# Mutating a nanobody against a Vibrio ribbon-helix-helix protein

The target is a ribbon-helix-helix domain-containing protein from Vibrio: MVGKFIFEKSSSTYIKKSRSVRVLGHTTSISLENKYWEILDEISRKENMSRGMIISKIYQEAIDNDVKINNFSSILRTVCVIYLESNQKKSV

The starting nanobody, numbered sequentially along its chain, is: QVQLQESGGGLVQAGGSLRLSCAASAASVFITEMGWYRQAPGKERAAAAAASRVGSTYAADSVKGRFTISRDNAKNTVYLQMNSLKPEDTAVYYCAALYRFLVPKVYWGQGTQVTVSS

Predicted starting complex, target first:
Amino acid sequence: MVGKFIFEKSSSTYIKKSRSVRVLGHTTSISLENKYWEILDEISRKENMSRGMIISKIYQEAIDNDVKINNFSSILRTVCVIYLESNQKKSV
Amino acid sequence: QVQLQESGGGLVQAGGSLRLSCAASAASVFITEMGWYRQAPGKERAAAAAASRVGSTYAADSVKGRFTISRDNAKNTVYLQMNSLKPEDTAVYYCAALYRFLVPKVYWGQGTQVTVSS
């Protein structure tokens, strides 16, 4: 399973893609590798929230907890990793 | 802010059963663990049982085989089935939820009393 996904149609996963996203009422441009956009879309489906709403929630949580926002893309990647660690079965 | 509401505590005879429920106020894939701690009189609060979102469970040795934890992610609710209750299970039972997002936080319920009479 894993080897097939690594070697099959994965050439664009590492390429950054910029998207315009509405964050707390303001349009901003966010650049992330395509794999992270895929993960954010998965979170969006499971939380039943739009991608923009998920990103706004992450931004608001960073502000509410005094997390320094020098690189918002790095914060978004971190949330994606936390999601994967917590929401994937490994024993089956 | 996540609020936790416990229910199901009470008084029961030794050998009896109780089922505790705890509902979280918000649905989230970032509430990664939910479970129960208990505090007996004069003792420190100690973990009793916990469940992850993906089905992993933990139970303290003192309750293994008697307590069964389950979690309904759709309802943001964790359940503790307590069977074969003993007087030493008497405690305040606190629901806990681990919110693992940017800054991990543990949210606590207000507790529910479980009293097991001999």
């Amino acid at each position: 399973m894993v080897g097939k996904f690594i070697f099959e149609k994965s050439s664009s996963t590492y390429i950054k893609k910029s998207r315009s996203v509405r964050v707390l009422g303001h349009t901003t441009s966010i650049s992330l590798e395509n794999k992270y956009w895929e993960i954010l879309d998965e979170i969006s489906r499971k939380e039943n929230m739009s991608r923009g709403m998920i990103i706004s929630k992450i931004y608001q949580e960073a502000i509410d907890n005094d997390v320094k926002i020098n690189n918002f893309s790095s914060i978004l990647r971190t949330v994606c990793v936390i999601y994967l660690e917590s929401n994937q079965k490994k024993s089956v | 802010q996540v609020q936790l509401q416990e229910s199901g505590g009470g008084l029961v005879q030794a050998g009896g059963s109780l089922r505790l429920s705890c509902a979280a106020s918000a649905a989230s894939v970032f509430i990664t663990e939910m479970g129960w701690y208990r505090q007996a009189p004069g003792k420190e609060r100690a973990a009793a049982a916990a469940a992850s979102r993906v089905g992993s469970t933990y139970a303290a040795d003192s309750v293994k085989g008697r307590f069964t934890i389950s979690r309904d992610n759709a309802k943001n609710t964790v359940y503790l089935q307590m069977n074969s209750l003993k007087p030493e299970d008497t405690a305040v039972y606190y629901c806990a939820a681990l919110y693992r997002f940017l800054v991990p936080k543990v949210y606590w319920g207000q507790g529910t009393q479980v009293t097991v009479s001999s």

All structures and binding outcomes here are computer predictions, not measurements.

## 1. S28R/V54W

Binder Ser28 in CDR1 hydrogen-bonds to target Glu47, and Val54 in CDR2 rests against target Asn87, Gln88 and Lys89. What affinity change is expected from S28R/V54W?

A decrease is predicted, so the starting nanobody remains the working design. The variant cannot be placed reliably on the target. Either larger side chain may be hard to accommodate.

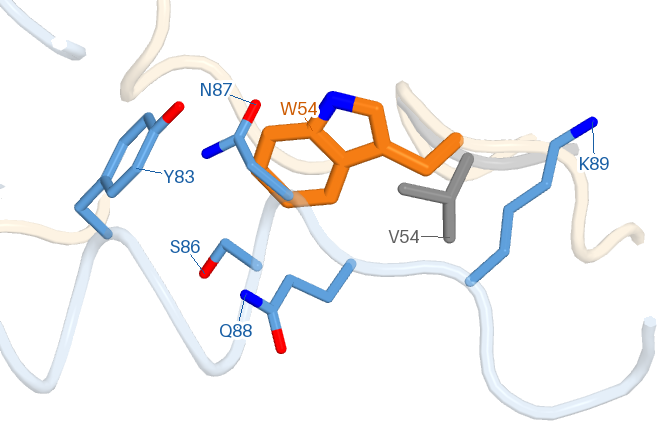
V54W overlaid on the earlier pose near target Asn87, Gln88 and Lys89, with the old side chain gray, the new one orange and target residues blue. In every panel, a dashed line is a polar contact in that particular model; the discussion ignores those that don't recur across predictions.

## 2. V29Q/F30K

In CDR1, Val29 touches target Lys46, Glu47 and Tyr83, while Phe30 meets target Ile43, Val79 and Tyr83. Can V29Q/F30K be regarded as beneficial?

No, it is predicted to be highly detrimental, and no dependable binding geometry emerges. Polar side chains probably suit this largely hydrophobic patch poorly, though neither mutation can be blamed alone.

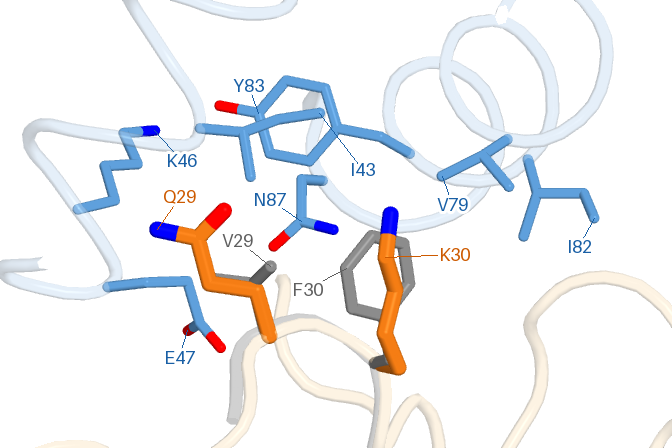
V29Q/F30K overlaid on the earlier pose near target Ile43, Glu47, Val79 and Tyr83.

## 3. R53K

Arg53 in CDR2 hydrogen-bonds to target Asn87. Where does R53K belong: stronger binder, weaker binder or no change?

It is a stronger predicted binder and becomes the working design. Lys53 lies against target Ser86 and Asn87 and hydrogen-bonds to both, while binder Leu102 gains a backbone hydrogen bond to target Glu61. Lysine's compact amine may fit this helix end better than arginine's broad guanidinium group.

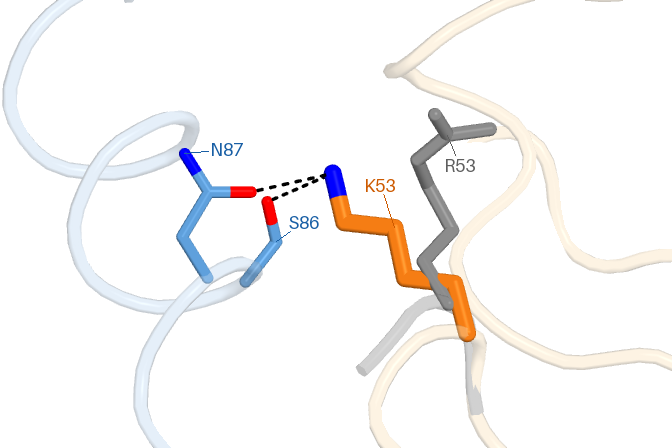
R53K beside target Ser86 and Asn87.

## 4. T32V

Thr32 in CDR1 sits against target Ser86. Is T32V likely to hurt the interaction?

Yes, predicted binding weakens. Val32 still touches that serine, and binder Leu102 loses its backbone hydrogen bond to target Glu61. The local contacts do not explain the decline.

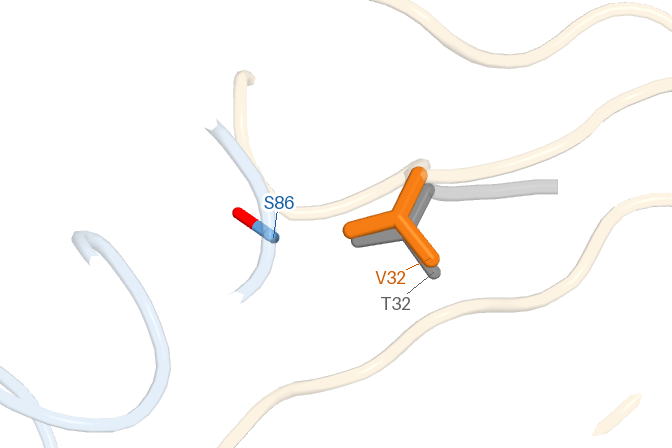
T32V beside target Ser86.

## 5. V29A

Binder Val29 contacts target Lys46, Glu47 and Tyr83. How should affinity change with V29A?

It is expected to fall. Ala29 keeps the backbone hydrogen bond to target Glu47 but packs only against Tyr83. Alanine is probably too short to cover the same surface.

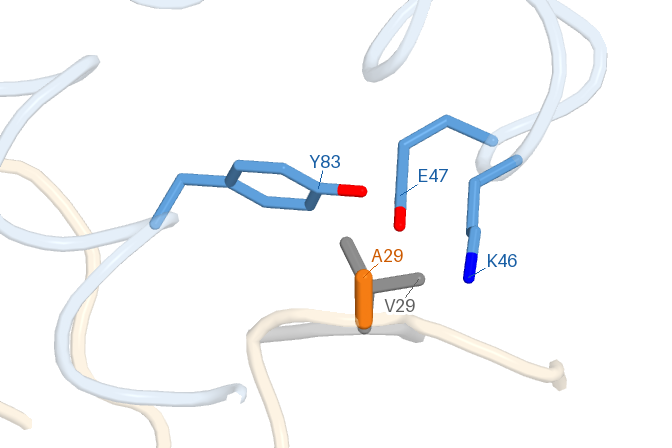
V29A with target Lys46, Glu47 and Tyr83.

## 6. F30D/V103G

Binder Phe30 covers target Ile43, Val79 and Tyr83, and Val103 in CDR3 touches target Asn65. Does F30D/V103G benefit target engagement?

No, computed binding is far worse, with no trustworthy placement. Burying aspartate's charge is generally costly, and glycine may loosen CDR3, so either could contribute.

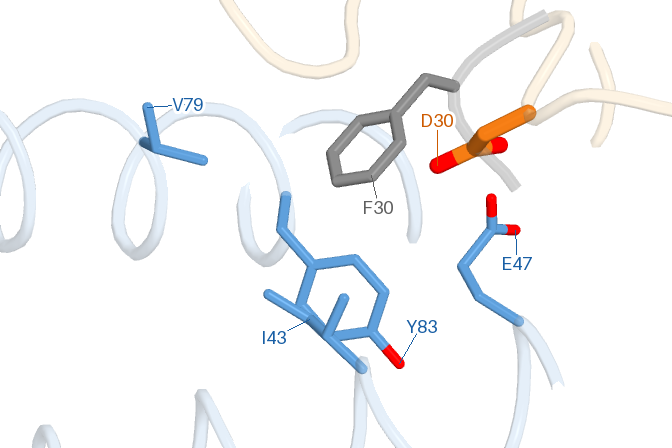
F30D overlaid on the earlier pose near target Ile43, Glu47, Val79 and Tyr83.

## 7. F30L/L102Q

Binder Phe30 occupies that same patch, while Leu102 in CDR3 nestles among target Glu61, Ala62, Ile75 and Val79. Is F30L/L102Q a stronger binder, a weaker one or neither?

It is predicted to be much weaker, and its position on the target is uncertain. A polar amide may suit Leu102's mostly nonpolar surroundings badly, but losing the Phe30 ring could also matter.

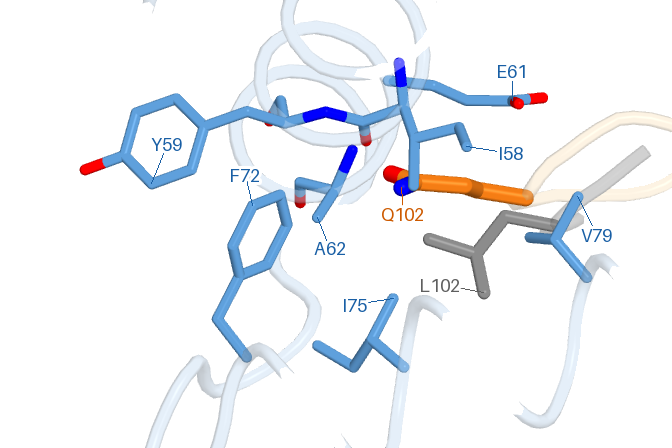
L102Q overlaid on the earlier pose near target Glu61, Ala62, Ile75 and Val79.

## 8. V54Q

Binder Val54 now leans on target Asn87 and Lys89. Would V54Q harm the interaction?

Yes, it is predicted to. Gln54 trades that packing for a hydrogen bond to the backbone of target Ser86, and binder Lys53 loses its hold on that serine. These losses seem to outweigh the gains, which include a backbone hydrogen bond from binder Val29 to target Asn87.

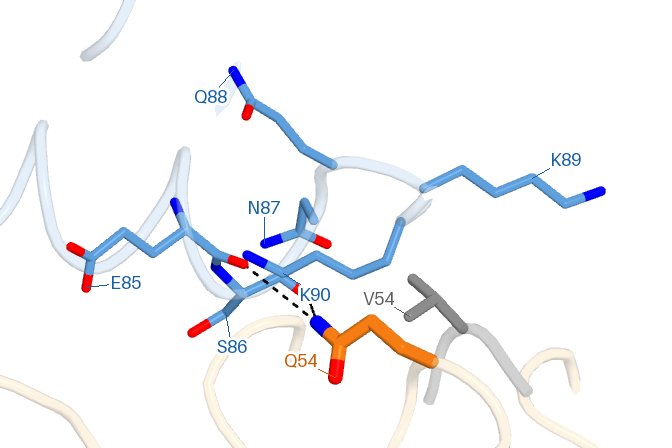
V54Q with target Ser86, Asn87 and Lys89.

## 9. L102T

Binder Leu102 fills the space among target Glu61, Ala62, Ile75 and Val79, with its backbone hydrogen-bonded to that glutamate. What affinity change should L102T bring?

A large decrease is predicted, and the modelled complex is unreliable. This single mutation shows how sensitive the position is. Threonine is probably too short and polar to replace leucine.

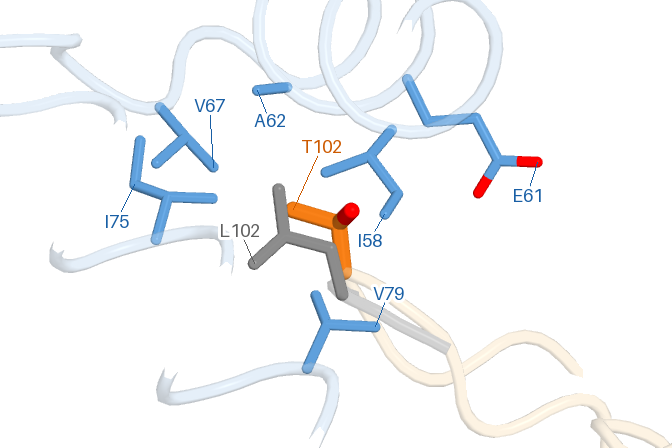
L102T with target Glu61, Ala62, Ile75 and Val79.

## 10. L102F

Binder Leu102 remains in that pocket, beside target Ala62, Ile75 and Val79. Can L102F be considered helpful?

No, modelled binding deteriorates sharply, again without a convincing arrangement. Hydrophobicity alone appears insufficient, as a rigid, bulky ring may not fit where leucine does.

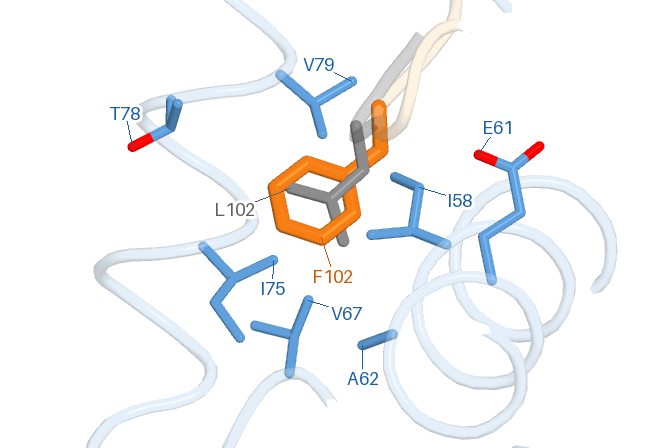
L102F with target Ala62, Ile75, Thr78 and Val79.

## 11. V29Y/T32Y

Binder Val29 touches target Lys46, Glu47 and Tyr83, and binder Thr32 touches target Ser86. Which bin fits V29Y/T32Y: stronger, weaker or unchanged?

Weaker, by prediction. Tyr29 adds a hydrogen bond to target Asn87, Tyr32 stays against target Ser86, and binder Val103 gains a backbone hydrogen bond to target Glu61. However, binder Phe30 loses target Val79, and binder Lys53 loses its bond to Asn87. The added bulk may disturb neighboring contacts.

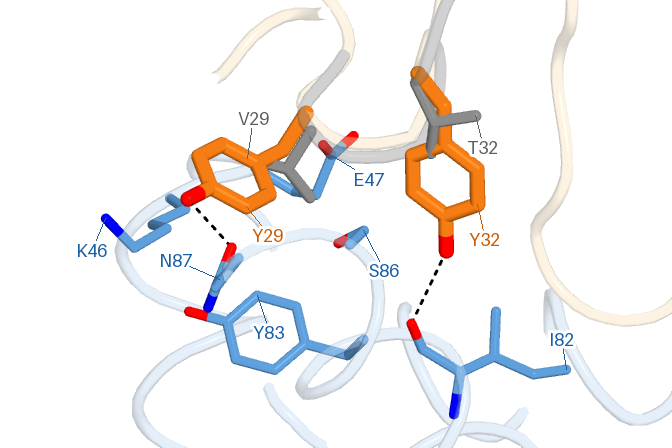
V29Y/T32Y with target Lys46, Tyr83, Ser86 and Asn87.

## 12. Y99G

Tyr99 in CDR3 hydrogen-bonds to target Lys57. Is Y99G likely to damage binding?

Yes, the prediction worsens. Gly99 makes no lasting contact. Other CDR3 residues gain contacts with target Glu61 and Thr78, but binder Ser28 loses its bond to target Glu47, and binder Val29 leaves target Lys46 and Tyr83. A more flexible CDR3 may shift the nanobody at CDR1's expense.

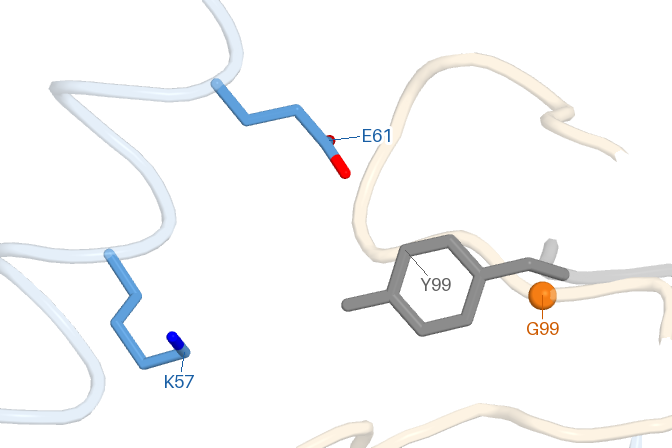
Y99G with target Lys57 and Glu61.

## 13. L102M

Binder Leu102 still contacts target Glu61, Ala62, Ile75 and Val79. What is the expected effect of L102M on affinity?

A predicted decrease, though milder than with threonine or phenylalanine. Met102 touches target Ala62, Val67 and Ile75 but loses Val79 and Glu61, including the backbone hydrogen bond. Flexible, nonpolar methionine probably mimics leucine's branched shape only partly.

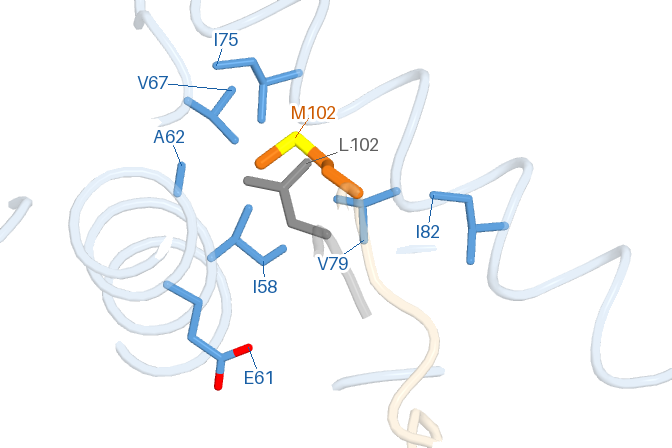
L102M with target Ala62, Val67, Ile75 and Val79.

## 14. F101L

Phe101 in CDR3 lies against target Lys57, Ile58, Glu61 and Val79. Is F101L beneficial for engaging the target?

Yes, predicted binding improves, and the mutation joins the working design. Leu101 keeps all those contacts except Val79, and binder Val103 gains a backbone hydrogen bond to target Glu61, although binder Phe30 loses target Val79 and Tyr83. The smaller side chain may let CDR3 settle more comfortably against the helix.

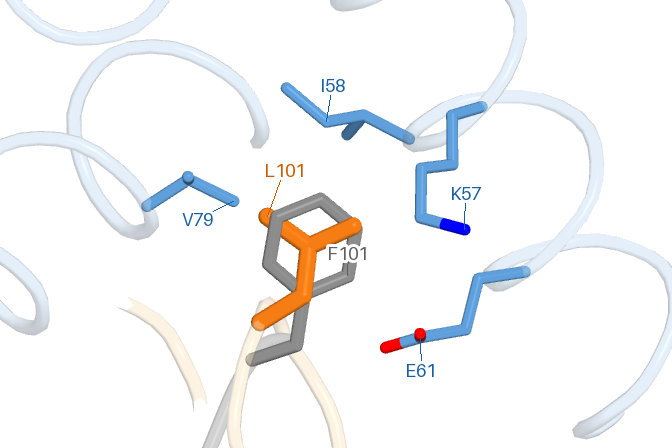
F101L with target Lys57, Ile58, Glu61 and Val79.

## 15. S56D/R100V

Ser56 in CDR2 only grazes target Lys89 and Lys90, while Arg100 in CDR3 rests on target Ile82. Does S56D/R100V count as stronger, weaker or unchanged?

It is computed to be stronger, and both mutations are kept. Asp56 packs against both lysines and hydrogen-bonds to the backbone of Lys90, while Val100 just brushes Ile82. Charge attraction to this target loop is a plausible reason, but neither mutation is tested alone.

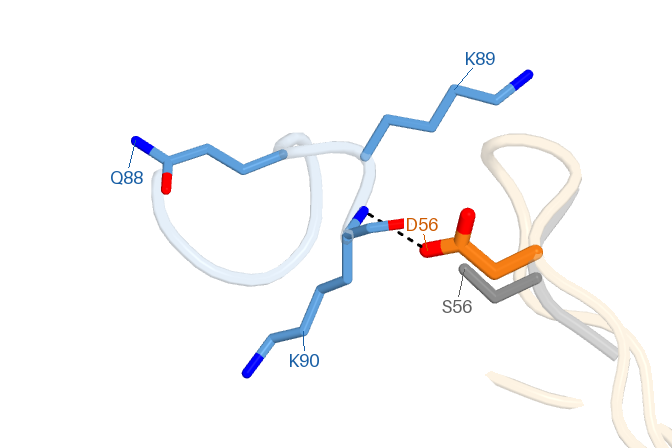
S56D with target Gln88, Lys89 and Lys90.

## 16. V100H/V106T

In CDR3, Val100 lightly touches target Ile82, and Val106 has no persistent target contact. Is V100H/V106T likely to hurt the interaction?

No, it is predicted to help, and both mutations enter the working design. His100 packs against Ile82, while Thr106 still lacks a stable contact. Restored packing may account for the gain, but an indirect effect of threonine cannot be excluded.

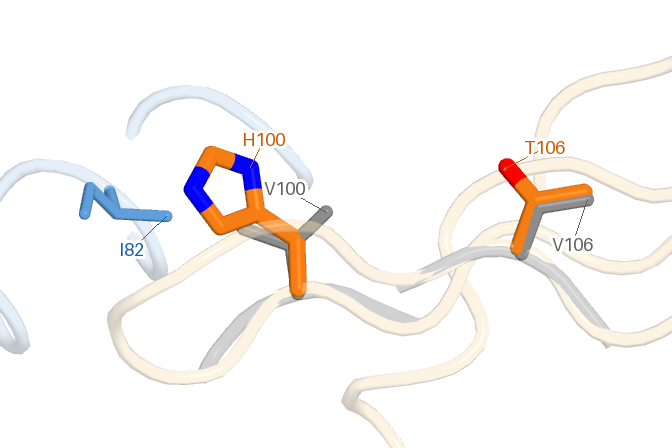
V100H/V106T with target Ile82.

## What this target wants from a binder

The best design carries R53K/S56D/R100H/F101L/V106T. It has a confidently modelled interface and far better predicted binding than the start.

Its sequence is: QVQLQESGGGLVQAGGSLRLSCAASAASVFITEMGWYRQAPGKERAAAAAASKVGDTYAADSVKGRFTISRDNAKNTVYLQMNSLKPEDTAVYYCAALYHLLVPKTYWGQGTQVTVSS

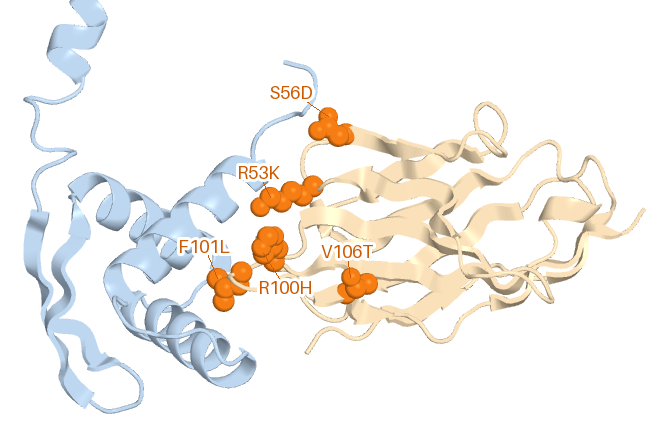
The final complex, with the target pale blue, the binder pale orange and side chains that differ from the start as orange spheres.

In CDR3, the predictions favor leucine at 102, set among target Ala62, Val67, Ile75 and Val79, and leucine over phenylalanine at 101. The backbones of binder Leu102 and Val103 hydrogen-bond to target Glu61. Tyrosine is preferred to glycine at 99, and His100, favored together with Thr106, covers target Ile82.

In CDR1, they favor keeping Ser28, Val29, Phe30 and Thr32 against the target's helices. Every variant that replaces Phe30 fares far worse, though each also carries another mutation.

In CDR2, they favor lysine at 53 for hydrogen bonds to target Ser86 and Asn87, and compact valine at 54. Aspartate at 56, beside target Lys89 and Lys90, also appears helpful.

The predictions argue against polar, aromatic or unbranched replacements for binder Leu102 and against shrinking binder Val29. More tentatively, they disfavor charge at binder position 30 and added aromatic bulk at 29, 32 or 54.